The target is a bacterial glutaredoxin.

Target sequence: MSADVLLYRTPYCSYCTRARLLLEEKGVAFREVDVSRDLALRAWLREATGRHTVPQIFINGKPIGGYDDLARLDREGTLDRLLAEPPG

Starting minibinder sequence: SKLELFVKLFLKLAPEADKDVVNFIKFLHDYSIKKAVESKDSKATKKRKIRRLIKRQMYLANKSNPKEAEKHEKIFLKVFFSIHFN

This is the structural model for those sequences.
Amino acid sequence: MSADVLLYRTPYCSYCTRARLLLEEKGVAFREVDVSRDLALRAWLREATGRHTVPQIFINGKPIGGYDDLARLDREGTLDRLLAEPPG
Amino acid sequence: SKLELFVKLFLKLAPEADKDVVNFIKFLHDYSIKKAVESKDSKATKKRKIRRLIKRQMYLANKSNPKEAEKHEKIFLKVFFSIHFN
């Protein structure tokens, strides 16, 4: 069983695509959610993460940050461990 | 540079492309070159893999408007191959 991964994005976001490619290279399932036309969801994201930018990545319900944060966790070896943890 | 030529030619064929689209195609251009340089594949195989990559990434980047995604995909590939694989 693998982690529950969510990637919040907008159309043509280059850093969102960078994040997707990194996650695909890990071979994990994840969902992408377009927030460009959902003001309530964008407001929720701002409250949940303290940021108003995309991408925003959540693993097992916990905010990881954006692409730079995901990439840093990967370089540190921490990302593989987080992705192996089951939800709940 | 070849990236600057790529963007110029892309915009000639897709003048409606905004800043987000331009940044996106710049990333895909550089990413596609990186993958091609890293590969030992034949030229034909590299082109096939790049077509597959660009089709997928264009679709995923603009799921709500697949006609626009297909337009940008076709323009990207036309310009990209004319510059790098002619």

All structures and binding effects described here were predicted by computation rather than measured at the bench.

## Candidate 1

Phe24→Arg greatly reduced predicted binding relative to the starting design. In the binder's second helix, the phenylalanine had rested against target Tyr12 and Thr17. With arginine the complex could not be modelled reliably, so there were no contacts to compare, though a charge was probably unwelcome at this packing site.

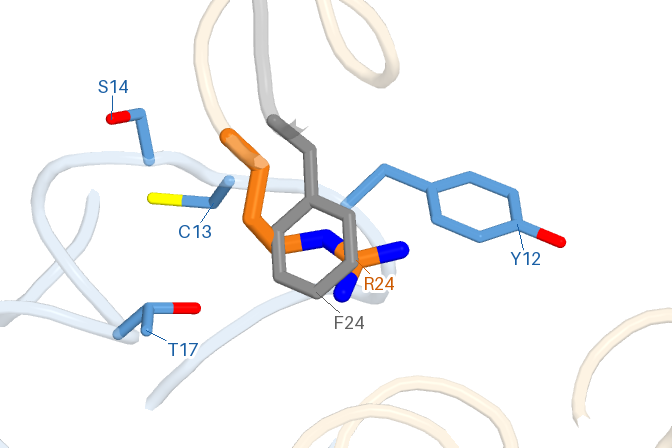
Phe24→Arg, with the old side chain gray, the new one orange, and target Tyr12, Cys13, Ser14 and Thr17 blue. The close-ups each come from a single predicted structure, whose polar contacts are dashed; the description keeps to bonds found in a majority of the models.

## Candidate 2

Phe24→Ser made the design less likely to bind, by the model. Serine hydrogen-bonded to the backbone of target Tyr12 but gave up the packing against Tyr12 and Thr17. A small polar group apparently could not replace that nonpolar cover, and the starting design remained the incumbent.

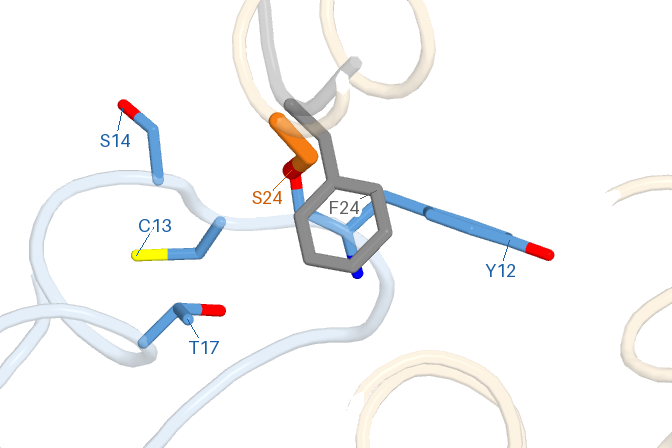
Phe24→Ser beside target Tyr12, Cys13, Ser14 and Thr17.

## Candidate 3

Ser64→Gln greatly improved predicted binding, and this candidate became the incumbent. The serine, in the loop between the binder's third and fourth helices, had made no lasting contact. Glutamine hydrogen-bonded to target Asp34 and Arg37 and lay against the arginine. Its longer reach probably mattered, as did an amide that can both donate to a carboxylate and accept from a guanidinium group.

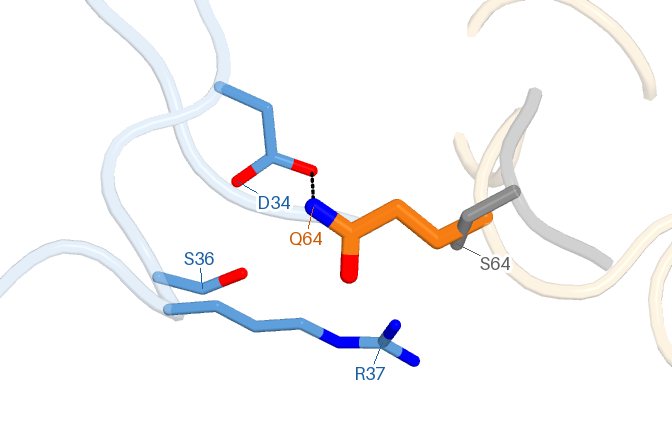
Ser64→Gln beside target Asp34, Ser36 and Arg37.

## Candidate 4

With Asn62→Lys, predicted binding fell below the incumbent's. This loop asparagine had packed against target Tyr12 and hydrogen-bonded to it, whereas lysine found no stable partner. Binder Ala61 also lost its backbone bond to Tyr12, and binder Gln64 its bond to target Arg37, suggesting that the asparagine helped seat the whole segment.

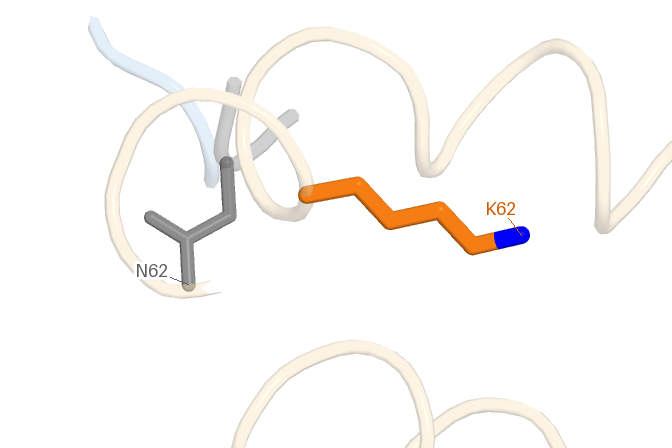
Asn62→Lys, with the old binder overlaid on the new pose and no target residue near enough to draw.

## Candidate 5

Gln64→Gly reduced predicted binding. Without a side chain, this loop position lost its hydrogen bonds to target Asp34 and Arg37 along with its packing on the arginine. That supported the idea that glutamine's benefit came from reaching this charged pair.

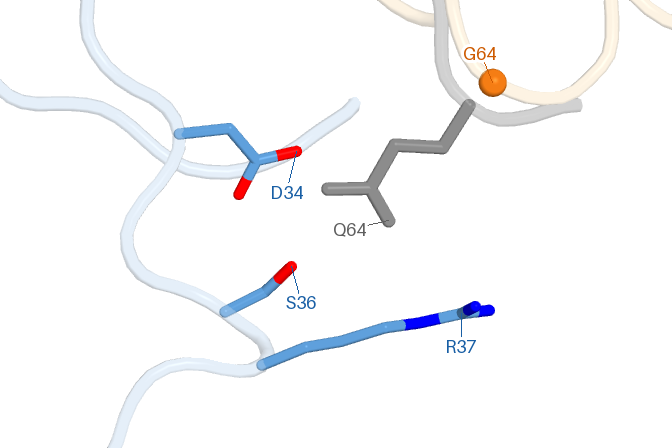
Gln64→Gly near target Asp34, Ser36 and Arg37.

## Candidate 6

Glu68→Thr, in the binder's fourth helix, made binding less likely in the model. Both side chains only grazed target Tyr12, so their own contacts explained little. Binder His72 did stop packing against that tyrosine, perhaps because a β-branched residue one turn away disturbed the helix.

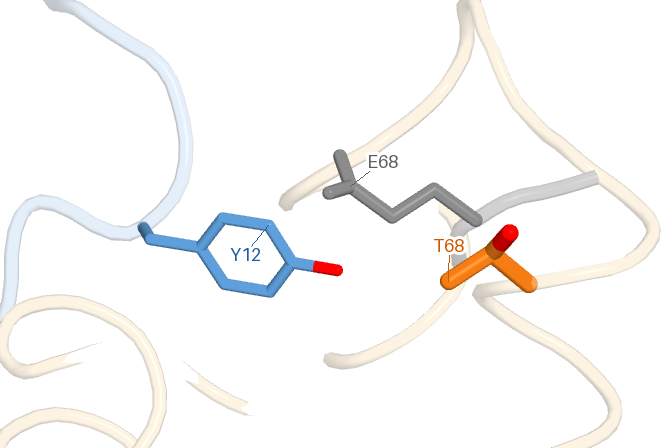
Glu68→Thr near target Tyr12.

## Candidate 7

Ala61→Ser left predicted binding essentially unchanged, and the incumbent stood. At the end of the binder's third helix, serine kept alanine's packing and backbone-to-backbone hydrogen bond with target Tyr12, while adding bonds to target Arg9, Thr17 and Arg20. These may have only repaid the cost of taking polar groups out of water.

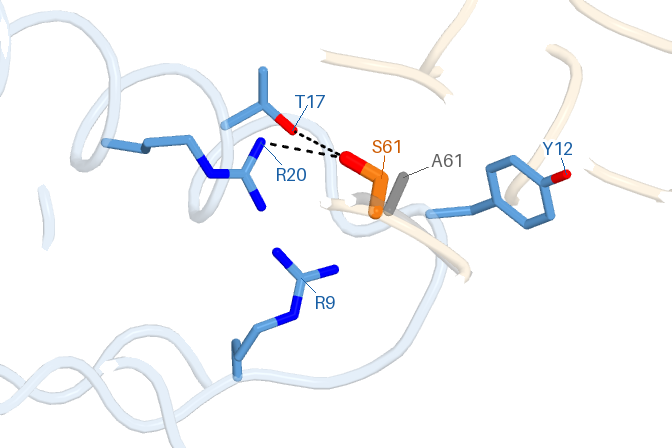
Ala61→Ser among target Arg9, Tyr12, Thr17 and Arg20.

## Candidate 8

Predicted binding was reduced by Leu60→Trp. The leucine, in the binder's third helix, had leaned on target Arg20. Tryptophan spread across target Arg9, Cys16, Thr17, Arg20 and Glu32 and hydrogen-bonded to Glu32, but binder His72 lost its packing on target Tyr12. The bulky ring may have enlarged its own footprint at the expense of the fit elsewhere.

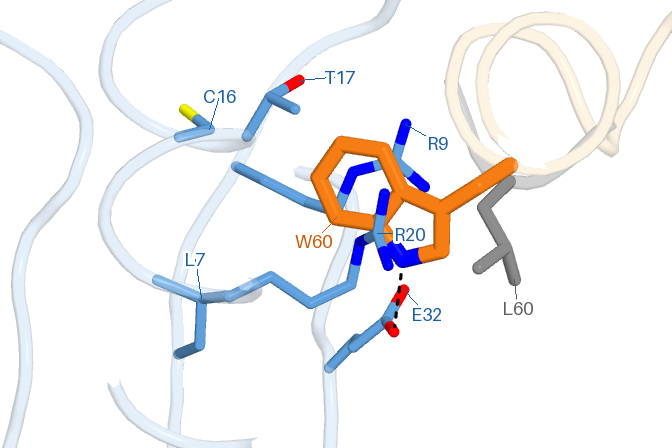
Leu60→Trp among target Leu7, Arg9, Cys16, Thr17, Arg20 and Glu32.

## Candidate 9

Gln64→Glu made the design far less likely to bind, by the model. The loop side chain kept nearly the same shape, but its hydrogen bonds to target Asp34 and Arg37 disappeared and a negative charge now sat near Asp34. Repulsion would explain why this mutation cost more than simply removing the side chain.

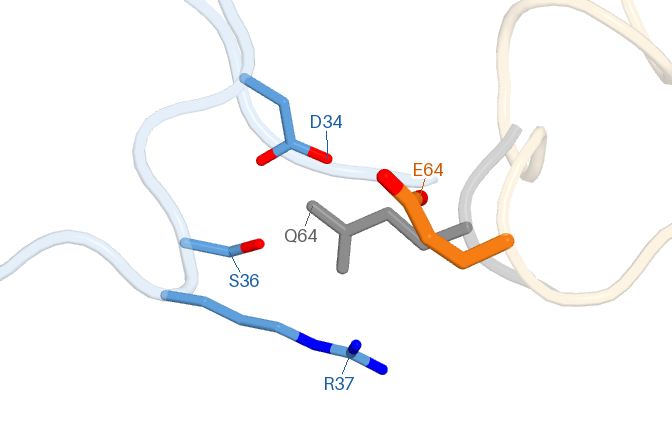
Gln64→Glu beside target Asp34, Ser36 and Arg37.

## Candidate 10

His72→Tyr improved predicted binding and joined Gln64 in the new incumbent. This fourth-helix position gave up its hydrogen bond to target Tyr12 but still packed against it. Meanwhile binder Glu68 gained both a hydrogen bond and packing with Tyr12, and binder Asn62 reached target Pro11. The larger aromatic ring seemed to settle its neighbours more snugly around the target tyrosine.

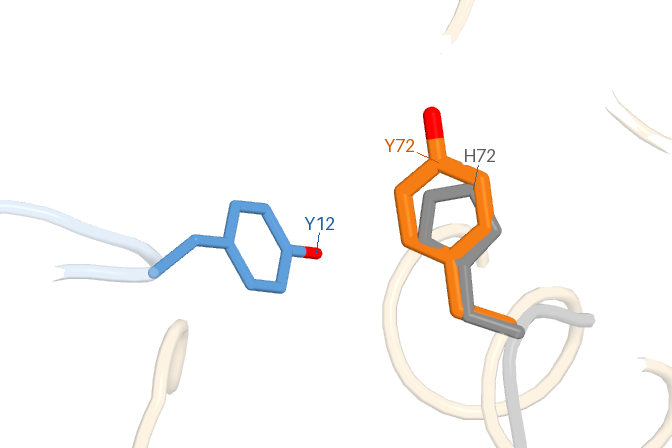
His72→Tyr beside target Tyr12.

## Candidate 11

Phe27→Tyr sharply reduced predicted binding. From the binder's second helix, either ring packed against target Thr17, Arg18 and Leu21, and new interactions even appeared at target Glu25, so the contacts did not account for the loss. One possibility is that the added hydroxyl was partly buried without a partner.

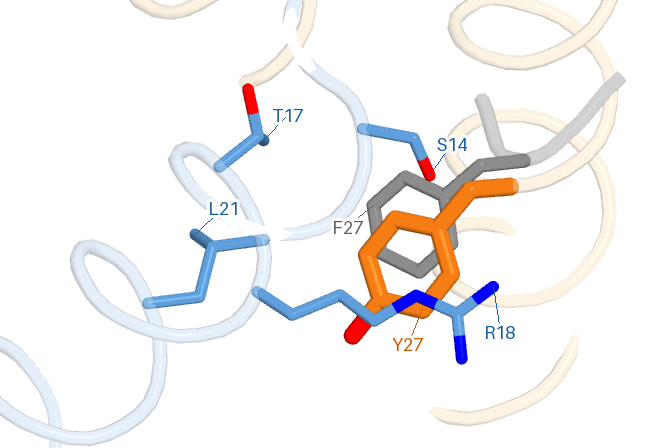
Phe27→Tyr beside target Ser14, Thr17, Arg18 and Leu21.

## Candidate 12

With Phe27→Gln, the model made binding much less likely. Glutamine still touched target Thr17 and Arg18 and hydrogen-bonded to the backbone of target Ser14, but it let go of Leu21. A flexible amide was presumably a poor substitute for a broad nonpolar ring lying along this target helix.

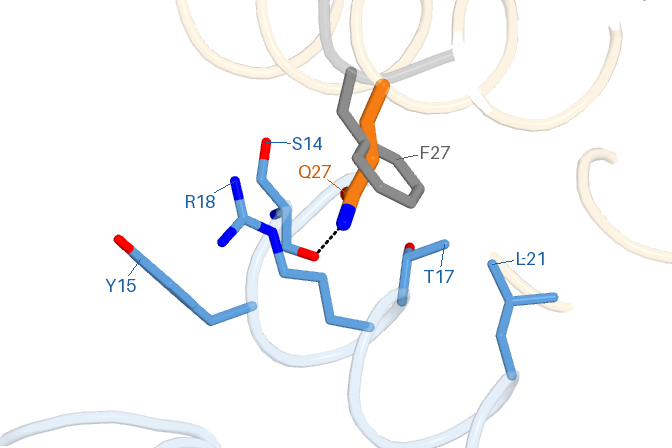
Phe27→Gln among target Ser14, Tyr15, Thr17, Arg18 and Leu21.

## Candidate 13

Phe24→Arg, now made in the incumbent carrying Gln64 and Tyr72, again caused a large reduction in predicted binding. Phenylalanine had covered target Tyr12 and Thr17, and the arginine variant had no trustworthy placement on the target. The gains elsewhere apparently could not offset a charge here.

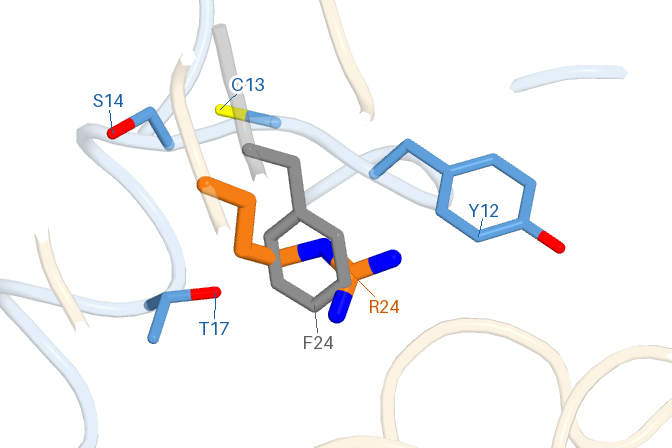
Phe24→Arg near target Tyr12, Cys13, Ser14 and Thr17.

## Candidate 14

Phe27→Ile reduced predicted binding, though less severely than tyrosine or glutamine had. Isoleucine packed against target Ser14 and Arg18 but missed Thr17 and Leu21. Taken together, the mutations here suggested that nonpolar character mattered most, with phenylalanine's shape and reach adding a further advantage.

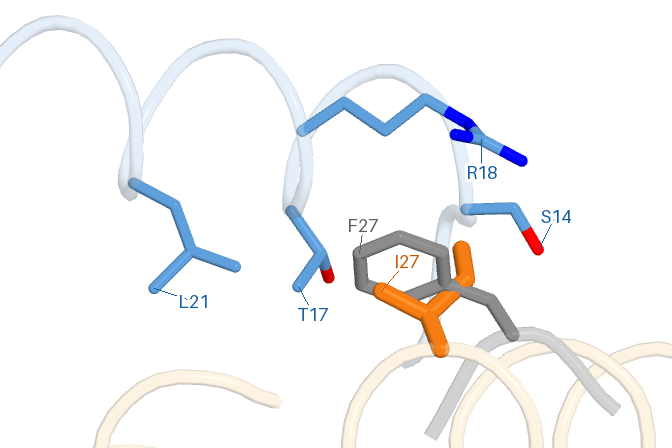
Phe27→Ile beside target Ser14, Thr17, Arg18 and Leu21.

## Candidate 15

Predicted binding dropped steeply with Tyr72→Arg. Arginine both packed against target Tyr12 and hydrogen-bonded to it, yet binder Glu68 lost its hold on Tyr12 and binder Asn62 left target Pro11. Those were the contacts that had arrived with Tyr72, which strengthened the case that its ring organized the surrounding interface.

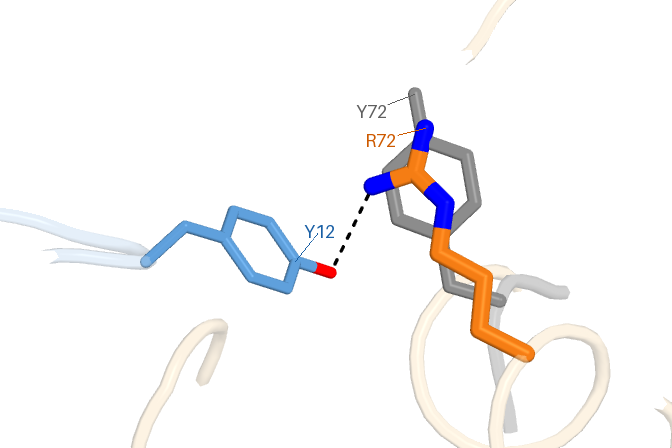
Tyr72→Arg beside target Tyr12.

## Candidate 16

Gln57→Met, in the binder's third helix, reduced predicted binding. In the incumbent, glutamine only brushed target Thr17, Arg20 and Leu21, and methionine was similarly loose against Thr17 and Leu21. Binder Phe27 exchanged its contact with target Leu21 for one with Ser14, hinting at an unfavorable shift, although the cause remained unclear.

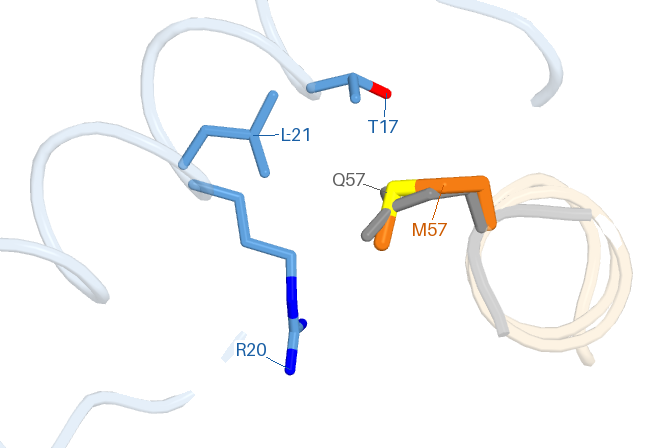
Gln57→Met near target Thr17, Arg20 and Leu21.

## Candidate 17

Asn62→Ile left the design less likely to bind, according to the model. Isoleucine preserved the loop's packing against target Pro11 and Tyr12 but could not hydrogen-bond to the tyrosine. Lysine had lost that bond too, so the asparagine's amide probably contributed something that bulk alone could not.

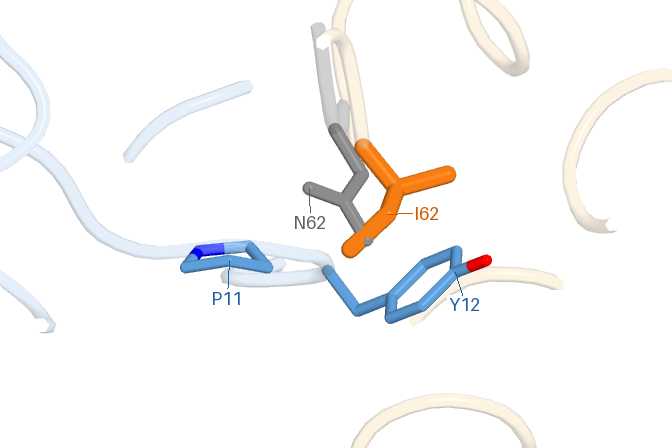
Asn62→Ile beside target Pro11 and Tyr12.

## Candidate 18

Phe24→Leu improved predicted binding and was kept. Leucine maintained the packing on target Tyr12 and Thr17 and added Ser14, while binder Asp20 and Met58 came into contact with Tyr12. Unlike serine or arginine it kept the site nonpolar, and its smaller size may have let the helices close in further.

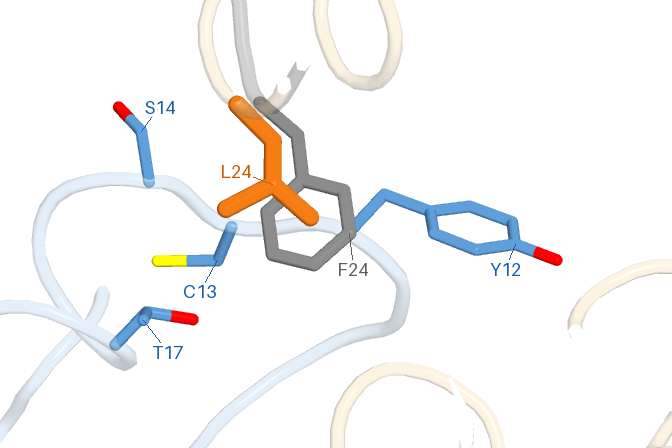
Phe24→Leu beside target Tyr12, Cys13, Ser14 and Thr17.

## The final design

The best design overall was candidate 18, carrying Phe24→Leu + Ser64→Gln + His72→Tyr, with predicted binding greatly improved over the start.

Final sequence: SKLELFVKLFLKLAPEADKDVVNLIKFLHDYSIKKAVESKDSKATKKRKIRRLIKRQMYLANKQNPKEAEKYEKIFLKVFFSIHFN

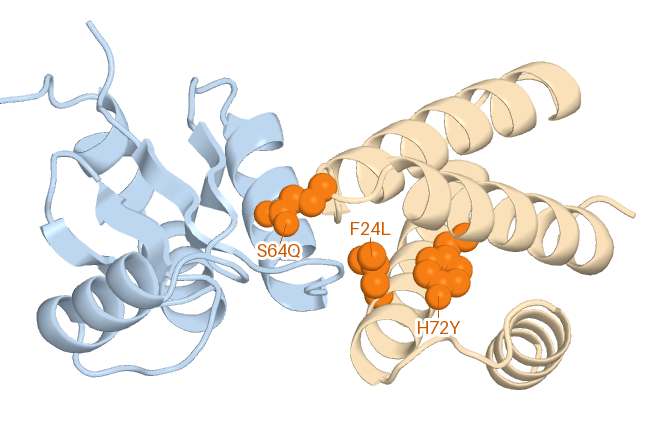
The final complex, with the target pale blue, the binder pale orange, and binder Leu24, Gln64 and Tyr72 as orange spheres.

## What the target wants

The predictions favored a binder that surrounds target Tyr12. That meant a nonpolar side chain at binder position 24, with leucine ahead of phenylalanine, a hydrogen-bonding asparagine at 62, and tyrosine at 72. Binder Glu68 and the backbone of residue 61, where alanine and serine served about equally, added to the enclosure.

Along the target helix bearing Thr17, Arg18 and Leu21, the model preferred phenylalanine at binder position 27, with binder Gln57 and Leu60 beside target Arg20. At target Asp34 and Arg37, it favored the long, neutral amide of glutamine at binder position 64.

The changes most strongly disfavored were arginine at binder position 24 or 72, a negative charge at 64, and polar groups at 27. Extra contacts were no guarantee of improvement, as tryptophan at 60 showed. Predicted binding rose when a side chain suited its own patch while the packing around target Tyr12 was preserved and extended.